# Fitting an antibody Fv to a Methanoplanus glutaredoxin

The surface of Methanoplanus glutaredoxin covered by this antibody Fv ran from one helix, across a pair of strands and their acidic turn, to the C-terminal helix. Every structure and outcome here came from computer prediction, and none from a laboratory measurement.

Target: MGENLNIVVYTLEICPNCEILKTFIKANGFEYSELDLSDPVNMTELRLNNVFVREAPVLQVGDTFLTSSEIFKEGSVNADTVLPLIKGD

Starting Fv: VH: EVQLLESGGGVVQPGGSLRLSCAASGFRFIQYMMNWVRQAPGRGLEWVSAINYRGSDIYYADSVKGRFTISRDNSKNTLYLQMNSLRAEDTAVYYCAKLPRPLLHLPEGSLKSYWGQGTLVTVSS VL: DIVMTQSPLSLPVTPGEPASISCRSSQSLLDSNGPNFLDWYLQKPGQSPQLLIYLASKRASGVPDRFSGSGSGTDFTLKISRVEAEDVGVYYCMQNIQGRATFGQGTRLEIK

Here is the predicted structure of the unmutated complex.
Amino acid sequence: MGENLNIVVYTLEICPNCEILKTFIKANGFEYSELDLSDPVNMTELRLNNVFVREAPVLQVGDTFLTSSEIFKEGSVNADTVLPLIKGD
Amino acid sequence: EVQLLESGGGVVQPGGSLRLSCAASGFRFIQYMMNWVRQAPGRGLEWVSAINYRGSDIYYADSVKGRFTISRDNSKNTLYLQMNSLRAEDTAVYYCAKLPRPLLHLPEGSLKSYWGQGTLVTVSS
Amino acid sequence: DIVMTQSPLSLPVTPGEPASISCRSSQSLLDSNGPNFLDWYLQKPGQSPQLLIYLASKRASGVPDRFSGSGSGTDFTLKISRVEAEDVGVYYCMQNIQGRATFGQGTRLEIK
Repeated sequence: MGENLNIVVYTLEICPNCEILKTFIKANGFEYSELDLSDPVNMTELRLNNVFVREAPVLQVGDTFLTSSEIFKEGSVNADTVLPLIKGD
Repeated sequence: EVQLLESGGGVVQPGGSLRLSCAASGFRFIQYMMNWVRQAPGRGLEWVSAINYRGSDIYYADSVKGRFTISRDNSKNTLYLQMNSLRAEDTAVYYCAKLPRPLLHLPEGSLKSYWGQGTLVTVSS
Repeated sequence: DIVMTQSPLSLPVTPGEPASISCRSSQSLLDSNGPNFLDWYLQKPGQSPQLLIYLASKRASGVPDRFSGSGSGTDFTLKISRVEAEDVGVYYCMQNIQGRATFGQGTRLEIK
């Protein structure tokens, strides 16, 4: 078994919103890879994909990236945006 | 098996309009930016337009900007290209494509490109 | 838009001999010290394009090791160490930074 995950969460060490997003993904039955947002290699990849914010979390699914302002609405995960993306339907 | 199937090509007079469709299957269409690429007879590949998963980022080649409109319907796994004010230089085979993005941390196989067989648009007076 | 310029545009080669194709971009395809986001495609006669090389130098799955890519910044090269009959077609360099892809003009490789 060595299947690569299509869902990636870019996080920081202290990040309440990261925990909210990770809990949401797991509660819906999905797995994810976690990458450190402060790592220069990961910051470079985000910048090259038009993600210029330094605020965690950033959600990647396939080649789609969502920033925190796109992920959250009024302090909770915007399920209307996030759920169709992670389900792939 | 991944499949991209273009349709809607045909012969049209200059100034006319056509709408191309691309039916996608075998991959998670909603997760990817989609593209139109064209190839004039005997010529090279020319990127035409791209659209992200929900249409919030849309890009056009300068040669088609203002005349062509890309859209997608994720519930039907379908990509569209509305072509207006057609000119002779728009004559080409139009490919629907998923192109690799500049990503370092991708699962194996996520850098694959997917191309349809193309649909021919002929603009002739 | 980033302009991609290939040379030569026509490349006749004797079977078994090496071939080399250049691609120059109008802007750097990397940030300093980063990878180079330059892809190479082959379109065989009557077929849709297929990816050969990504990140300037990495071979796509199933691509023979006689194909290699190199280069950095704005200058890139695709090499075929020993051309075979199945290598005939048009080779394109491509960049897709920030969702705006552009292709080189193409290099037609033919057997002499």

Residues are numbered sequentially along each chain, not by an antibody scheme. Initially, CDR-H1 lay against target D63 and T64, CDR-H2 reached L66 and E70, and CDR-H3 and the light chain met the stretch from N42 to N50. Each candidate was compared with the reference, the best design up to that point.

## Candidate 1

Heavy-chain Y53→W and R54→P came first. The tyrosine had rested on target T64, L66 and L85, while the arginine formed a salt bridge with E70.

The pair was computed to be favorable and became the reference. The tryptophan lay against target T81 and L85, and the proline grazed L66. A broader ring may have suited this partly nonpolar patch, though neither mutation was tested alone. The salt bridge was evidently expendable in this combination.

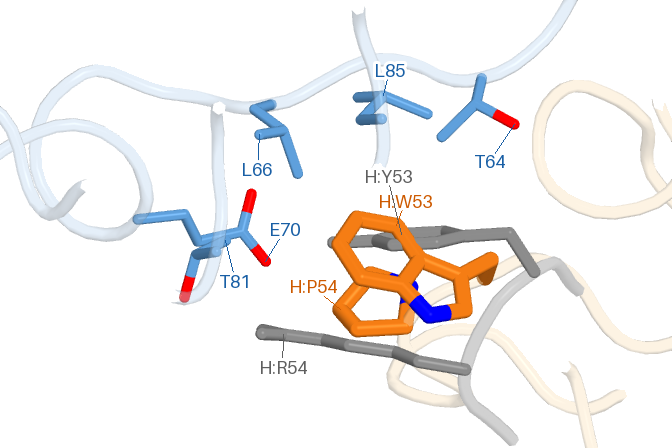
Heavy-chain Y53→W and R54→P near target L66, E70, T81 and L85, with old side chains gray, new ones orange and target residues blue. These views use one predicted model apiece and draw its polar contacts as dashes; the description keeps to bonds found in a majority of the models.

## Candidate 2

Heavy-chain N52→R replaced an asparagine that had no lasting contact with the target.

This was predicted to be helpful and was carried forward. The arginine hydrogen-bonded to the backbone of target N49 and D63 and leaned on T64, while heavy-chain P102 lost its hold on L48 and N49. Arginine's length and multiple donors probably let it reach carbonyls that asparagine could not.

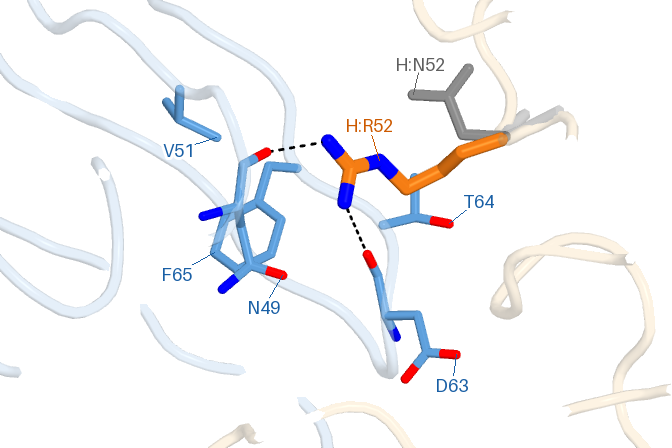
Heavy-chain N52→R with target N49, D63 and T64.

## Candidate 3

Heavy-chain L99→Y accompanied light-chain N33→Y and I97→V. The leucine had brushed target D63, the asparagine had touched V41 and hydrogen-bonded to T44, and the isoleucine had grazed L48.

The candidate was far inferior by the score and was dropped. The Fv bound in a different pose, with light-chain Y33 on target V41 and T44, the V97 backbone bonded to target R47, and heavy-chain Y99 making no steady contact. The added aromatic bulk may not have fitted the earlier arrangement.

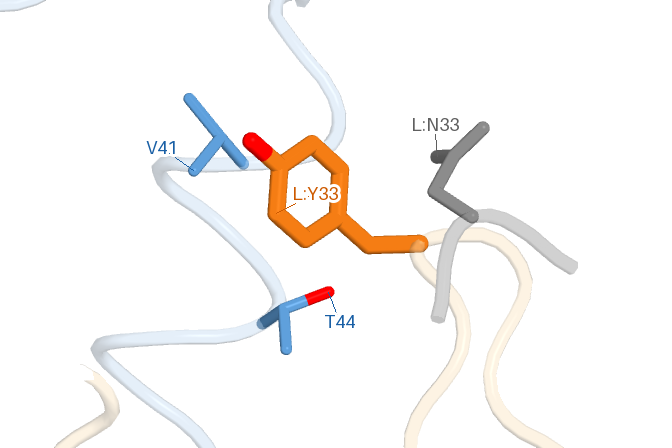
Light-chain N33→Y near target V41 and T44, with the old binder overlaid on the new pose.

## Candidate 4

Next came heavy-chain I30→T, R101→P and E108→N. The isoleucine had covered target P84, L85 and G88 and made a backbone hydrogen bond to T64. The arginine had bonded to target N49 and touched D63, while the glutamate had no steady partner.

Together they were expected to hurt badly, so the reference stood. Threonine kept only target L85, proline kept only D63, and asparagine found nothing. Lost nonpolar coverage and the lost N49 bond were both plausible causes.

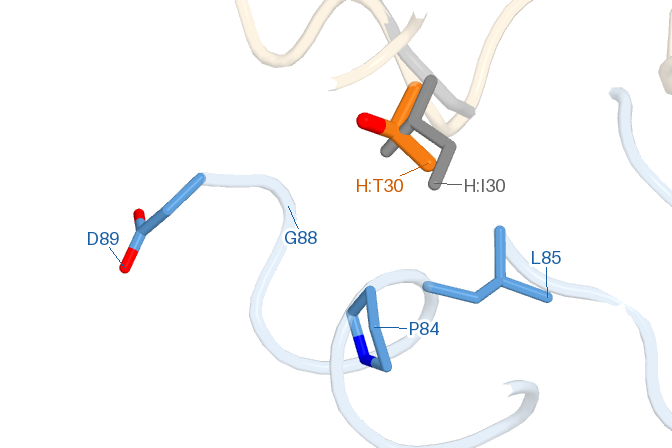
Heavy-chain I30→T beside target P84, L85 and G88.

## Candidate 5

Heavy-chain R28→T and W53→Y altered an arginine lying on target G88 and a tryptophan then touching L66, T81 and L85.

The result was computed to be unfavorable and was not kept. Threonine still met target G88, and tyrosine contacted T64, T81 and L85, bonding to the T81 backbone. Heavy-chain R52, however, traded its bonds to target N49 and D63 for one to the F65 backbone and a salt bridge with E70. That rearrangement may have cost more than the new polar contacts returned.

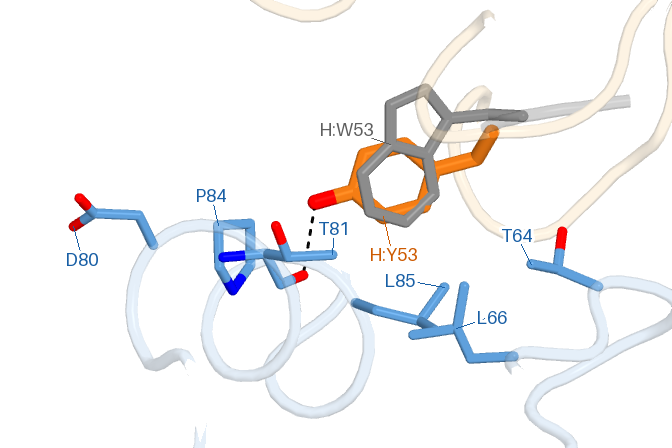
Heavy-chain W53→Y among target T64, L66, T81 and L85.

## Candidate 6

Heavy-chain D57→L was combined with light-chain N33→L and G34→L. Only the asparagine had engaged the target steadily, touching V41 and hydrogen-bonding to T44.

The three leucines were superior by the score and entered the reference. Heavy-chain L57 settled on target N50, light-chain L33 on P40 and V41, and light-chain L34 on T44 and E45. Heavy-chain R101 and H105 gained bonds to the target's L48 backbone and E45, respectively, although R52 lost its bond to target D63. Burying more surface around the rim probably helped, but no single leucine could be credited.

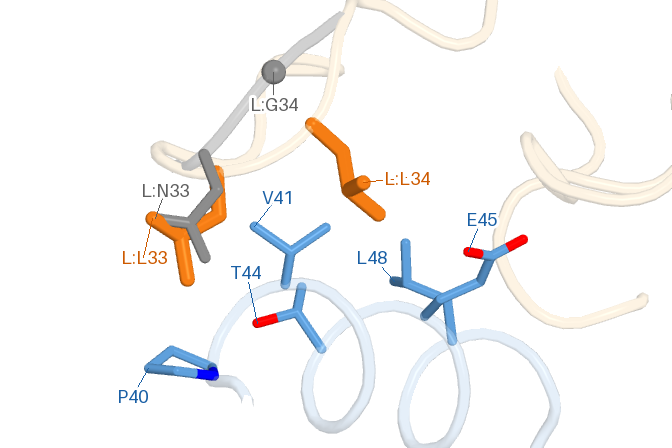
Light-chain N33→L and G34→L along target P40, V41, T44 and E45.

## Candidate 7

This candidate carried heavy-chain Q31→F and L106→S. The glutamine had touched target V61 and G88, paired backbone to backbone with D63 and T64, and bonded to the L85 backbone. The leucine had rested on target N6 and V8.

The mutations were predicted to be harmful and were discarded. Phenylalanine preserved the backbone pairing and reached target E3 and L5, but could not make the L85 bond. Serine exchanged its packing for a bond to the target's N6 backbone. Either trade could have been responsible.

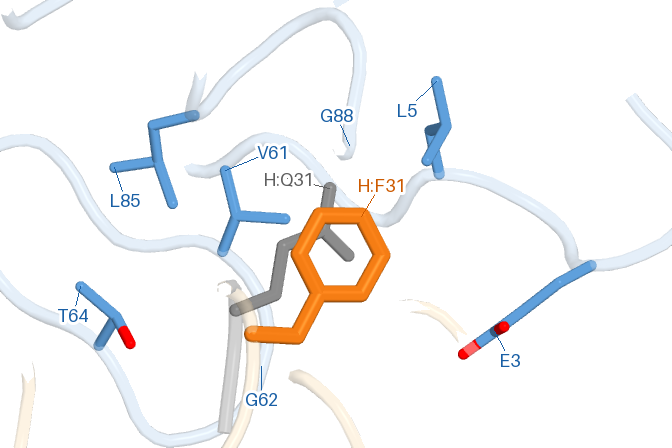
Heavy-chain Q31→F with target E3, L5, V61 and L85.

## Candidate 8

Heavy-chain I30→L was tried alone, at the residue that covered target P84, L85 and G88 and bonded through its backbone to T64.

It was computed to be strongly unfavorable, leaving the reference unchanged. Leucine kept all of those contacts except target G88. Isoleucine's β-branched shape may have fitted the helix end better, but so small a contact change did not explain so large a penalty.

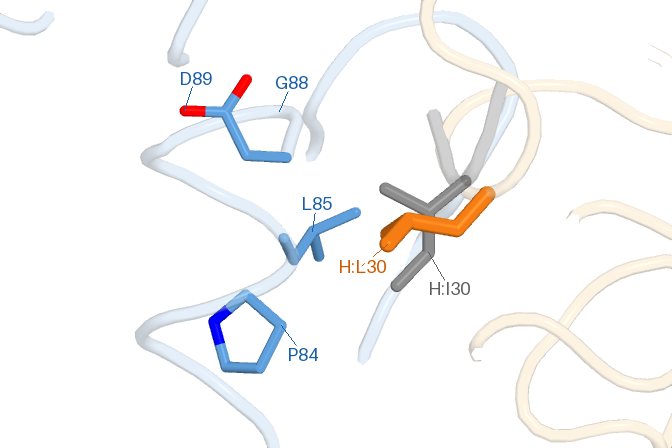
Heavy-chain I30→L against target P84, L85 and G88.

## Candidate 9

Heavy-chain R101→Q and P102→W changed neighbors in CDR-H3. The arginine had bonded to target N49 and the L48 backbone while touching D63. The proline had only skimmed target E45, L48 and N49.

The pair was expected to hurt severely and was set aside. No reliable binding arrangement emerged, so new contacts could not be assigned. Removing both a positive charge and a loop-constraining proline may have unsettled CDR-H3.

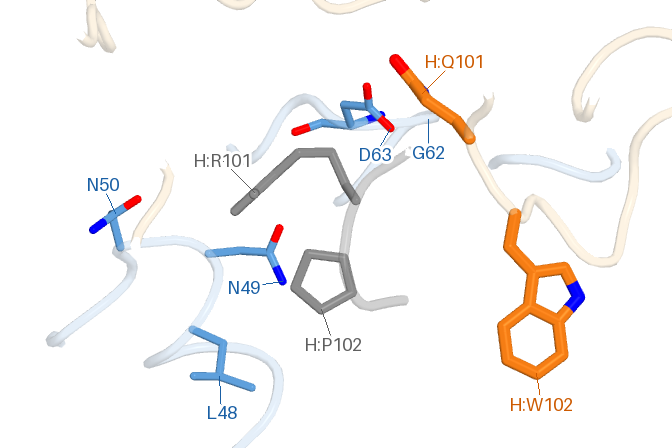
Heavy-chain R101→Q and P102→W overlaid on the earlier pose, near target L48, N49 and D63.

## Candidate 10

Heavy-chain L103→P, L106→S and S110→L were made together. The first leucine had lain on target E45 and F65, and the second on N6 and V8. The serine had hydrogen-bonded to target D63 and the G62 backbone.

This set was much inferior by the score and was abandoned. Heavy-chain P103 and S106 made only glancing contacts, and L110 touched target G62 and D63 without bonding. The likely problem was mismatched chemistry, with nonpolar patches uncovered and a greasy side chain beside a carboxylate.

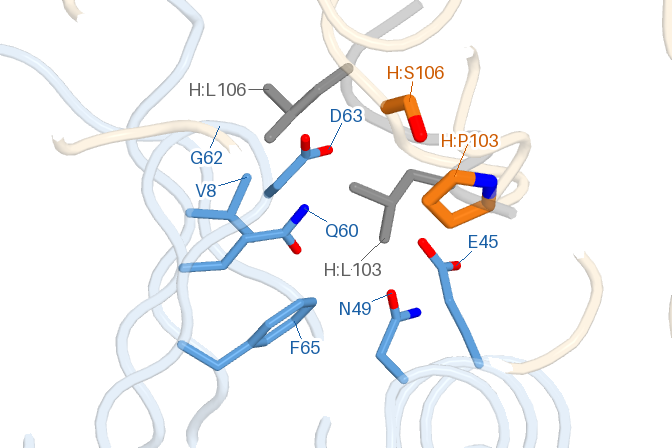
Heavy-chain L103→P and L106→S near target V8, E45 and F65.

## Candidate 11

Heavy-chain Y32→L replaced a tyrosine that hydrogen-bonded to target N6 and lay across G62 and D63.

This single mutation was predicted to be very harmful and was not retained. Leucine hardly reached target D63 and T64, and heavy-chain R101 and H105 lost their respective bonds to target L48 and E45. The flat ring and its hydroxyl apparently both covered the turn and supported nearby CDR-H3 contacts.

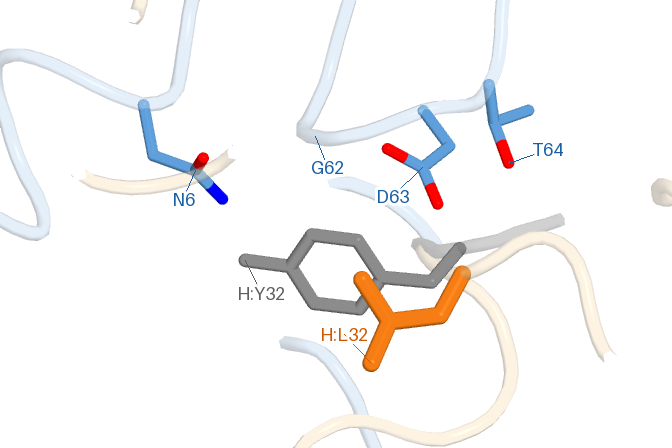
Heavy-chain Y32→L with target N6, G62, D63 and T64.

## Candidate 12

Heavy-chain Q31→F returned, now with R52→W and P54→T. The glutamine had paired with the target's D63–T64 backbone and bonded to L85. The arginine had bonded to the target's N49 backbone and leaned on T64, and the proline had touched L66.

The combination was computed to be highly unfavorable and went no further. Its placement was too uncertain to read contacts from. Two new aromatic rings may have crowded the space around the target strand.

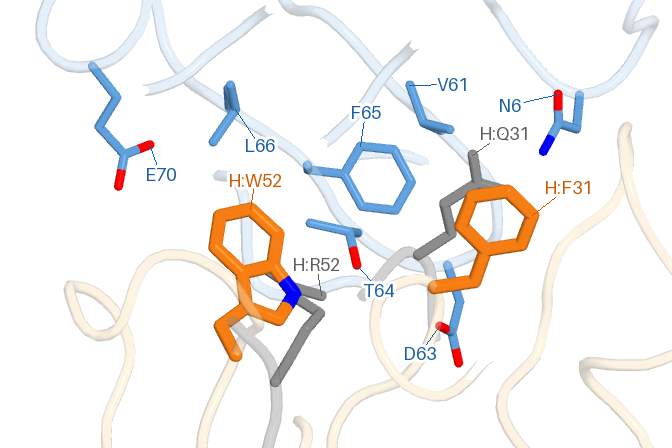
Heavy-chain Q31→F and R52→W near target V61, D63, T64 and F65.

## Candidate 13

Heavy-chain Y32→R and R52→Y were joined by light-chain L33→I. The tyrosine had engaged target N6, G62 and D63, the arginine N49 and T64, and the leucine P40 and V41.

These were expected to hurt greatly, and the reference stayed. The model could not place the Fv with confidence. Swapping ring and charge between the heavy-chain sites probably suited neither, though the light-chain mutation could also have contributed.

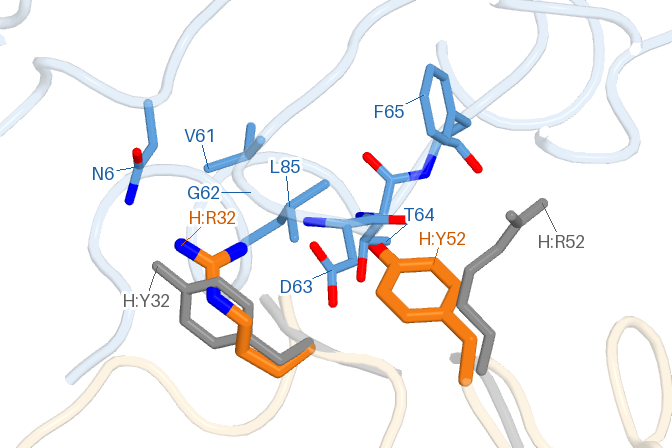
Heavy-chain Y32→R and R52→Y overlaid on the earlier pose, near target N6, G62, D63 and T64.

## Candidate 14

Heavy-chain I30→L was paired with L57→I. The isoleucine had contacted target T64, P84, L85 and G88, and the leucine had rested on N50.

The candidate was inferior by the score and was dropped. Heavy-chain L30 again missed target G88, and I57 scarcely reached N50, suggesting that branching mattered at these sites. The contacts did not explain why the penalty was milder than for I30→L alone.

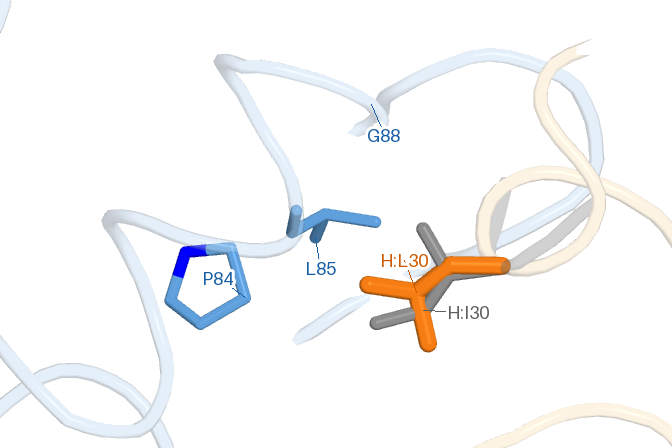
Heavy-chain I30→L beside target P84, L85 and G88.

## Candidate 15

Heavy-chain L57→H and R101→H replaced the leucine on target N50 and the arginine spanning L48, N49 and D63.

The histidines were predicted to be strongly harmful and were rejected. The pose shifted, with heavy-chain H57 bonding to target T67 and S69 and H101 keeping only N49. Heavy-chain I30 lost target T64 and P84. The new bonds seemingly did not make up for a looser CDR-H1 and the shorter reach at position 101.

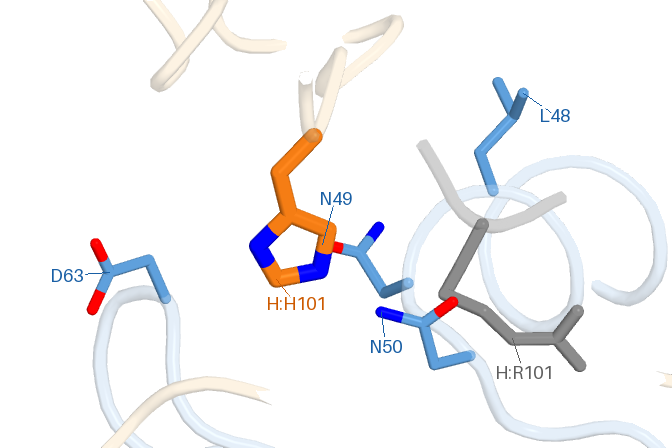
Heavy-chain R101→H near target L48, N49 and D63, with the old binder overlaid on the new pose.

## Candidate 16

Heavy-chain R52→N restored the original residue in place of the arginine that bonded to the target's N49 backbone and touched T64.

The reversion was computed to be very unfavorable and was not adopted. Asparagine again found no steady partner, and heavy-chain R101 lost its bond to target L48. As in candidate 2, reach appeared to matter.

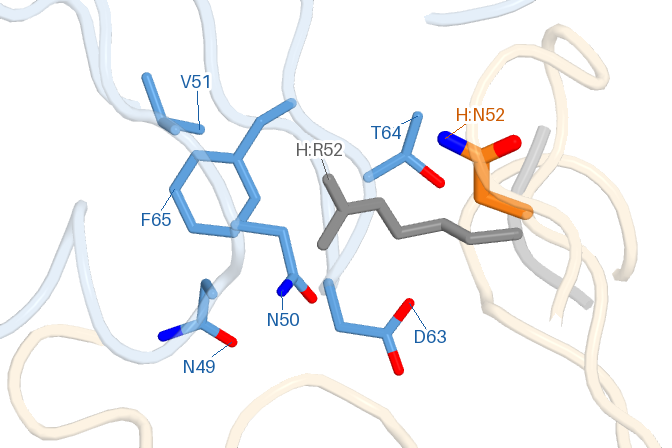
Heavy-chain R52→N with target N49, D63 and T64.

## Candidate 17

Heavy-chain R52→I, L106→W and S110→G altered the arginine at target N49 and T64, the leucine on N6 and V8, and the serine bonded to G62 and D63.

They were expected to hurt, so the reference held. Isoleucine retained only target T64, tryptophan spread over N6, G62 and D63, and glycine made no lasting contact. Heavy-chain Q31 also lost its backbone bonds to target T64. The extra aromatic coverage probably could not replace the missing hydrogen bonds.

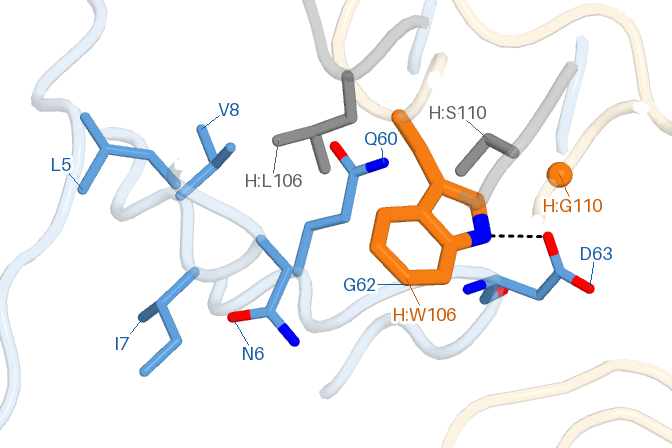
Heavy-chain L106→W and S110→G near target N6, V8, G62 and D63.

## What the predictions favored

Candidate 6 was the best overall, far superior to the start by the score and with a confidently predicted interface. It carried heavy-chain N52→R, Y53→W, R54→P and D57→L, plus light-chain N33→L and G34→L.

Final Fv: VH: EVQLLESGGGVVQPGGSLRLSCAASGFRFIQYMMNWVRQAPGRGLEWVSAIRWPGSLIYYADSVKGRFTISRDNSKNTLYLQMNSLRAEDTAVYYCAKLPRPLLHLPEGSLKSYWGQGTLVTVSS VL: DIVMTQSPLSLPVTPGEPASISCRSSQSLLDSLLPNFLDWYLQKPGQSPQLLIYLASKRASGVPDRFSGSGSGTDFTLKISRVEAEDVGVYYCMQNIQGRATFGQGTRLEIK

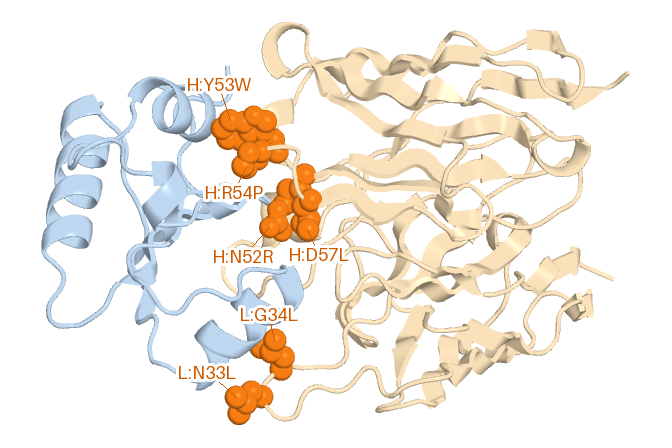
The final complex, with the target pale blue, the binder pale orange and side chains that differ from the start as orange spheres.

The predictions favored a polar center around target D63 and T64, held by the backbone of heavy-chain residues 30, 31 and 33, a salt bridge from K98 and hydrogen bonds from S110. Single mutations gave the clearest preferences, all on the heavy chain: β-branched isoleucine at 30 against the C-terminal helix, tyrosine at 32 over the turn, and long, bond-donating arginine at 52 reaching target N49.

Less certainly, since they were changed only in groups, the predictions favored heavy-chain Q31 and R101 as donors to the target backbone, W53 over target T81 and L85, and L103 and L106 over target F65 and V8. At the rim, they favored leucines at heavy-chain 57 and light-chain 33 and 34.

They argued against shortening the arginines at heavy-chain 52 and 101, adding aromatic bulk at the center, or stripping nonpolar side chains from CDR-H3. Even an isoleucine-to-leucine swap was predicted to be costly, and new polar contacts did not rescue candidates that disturbed the central ones.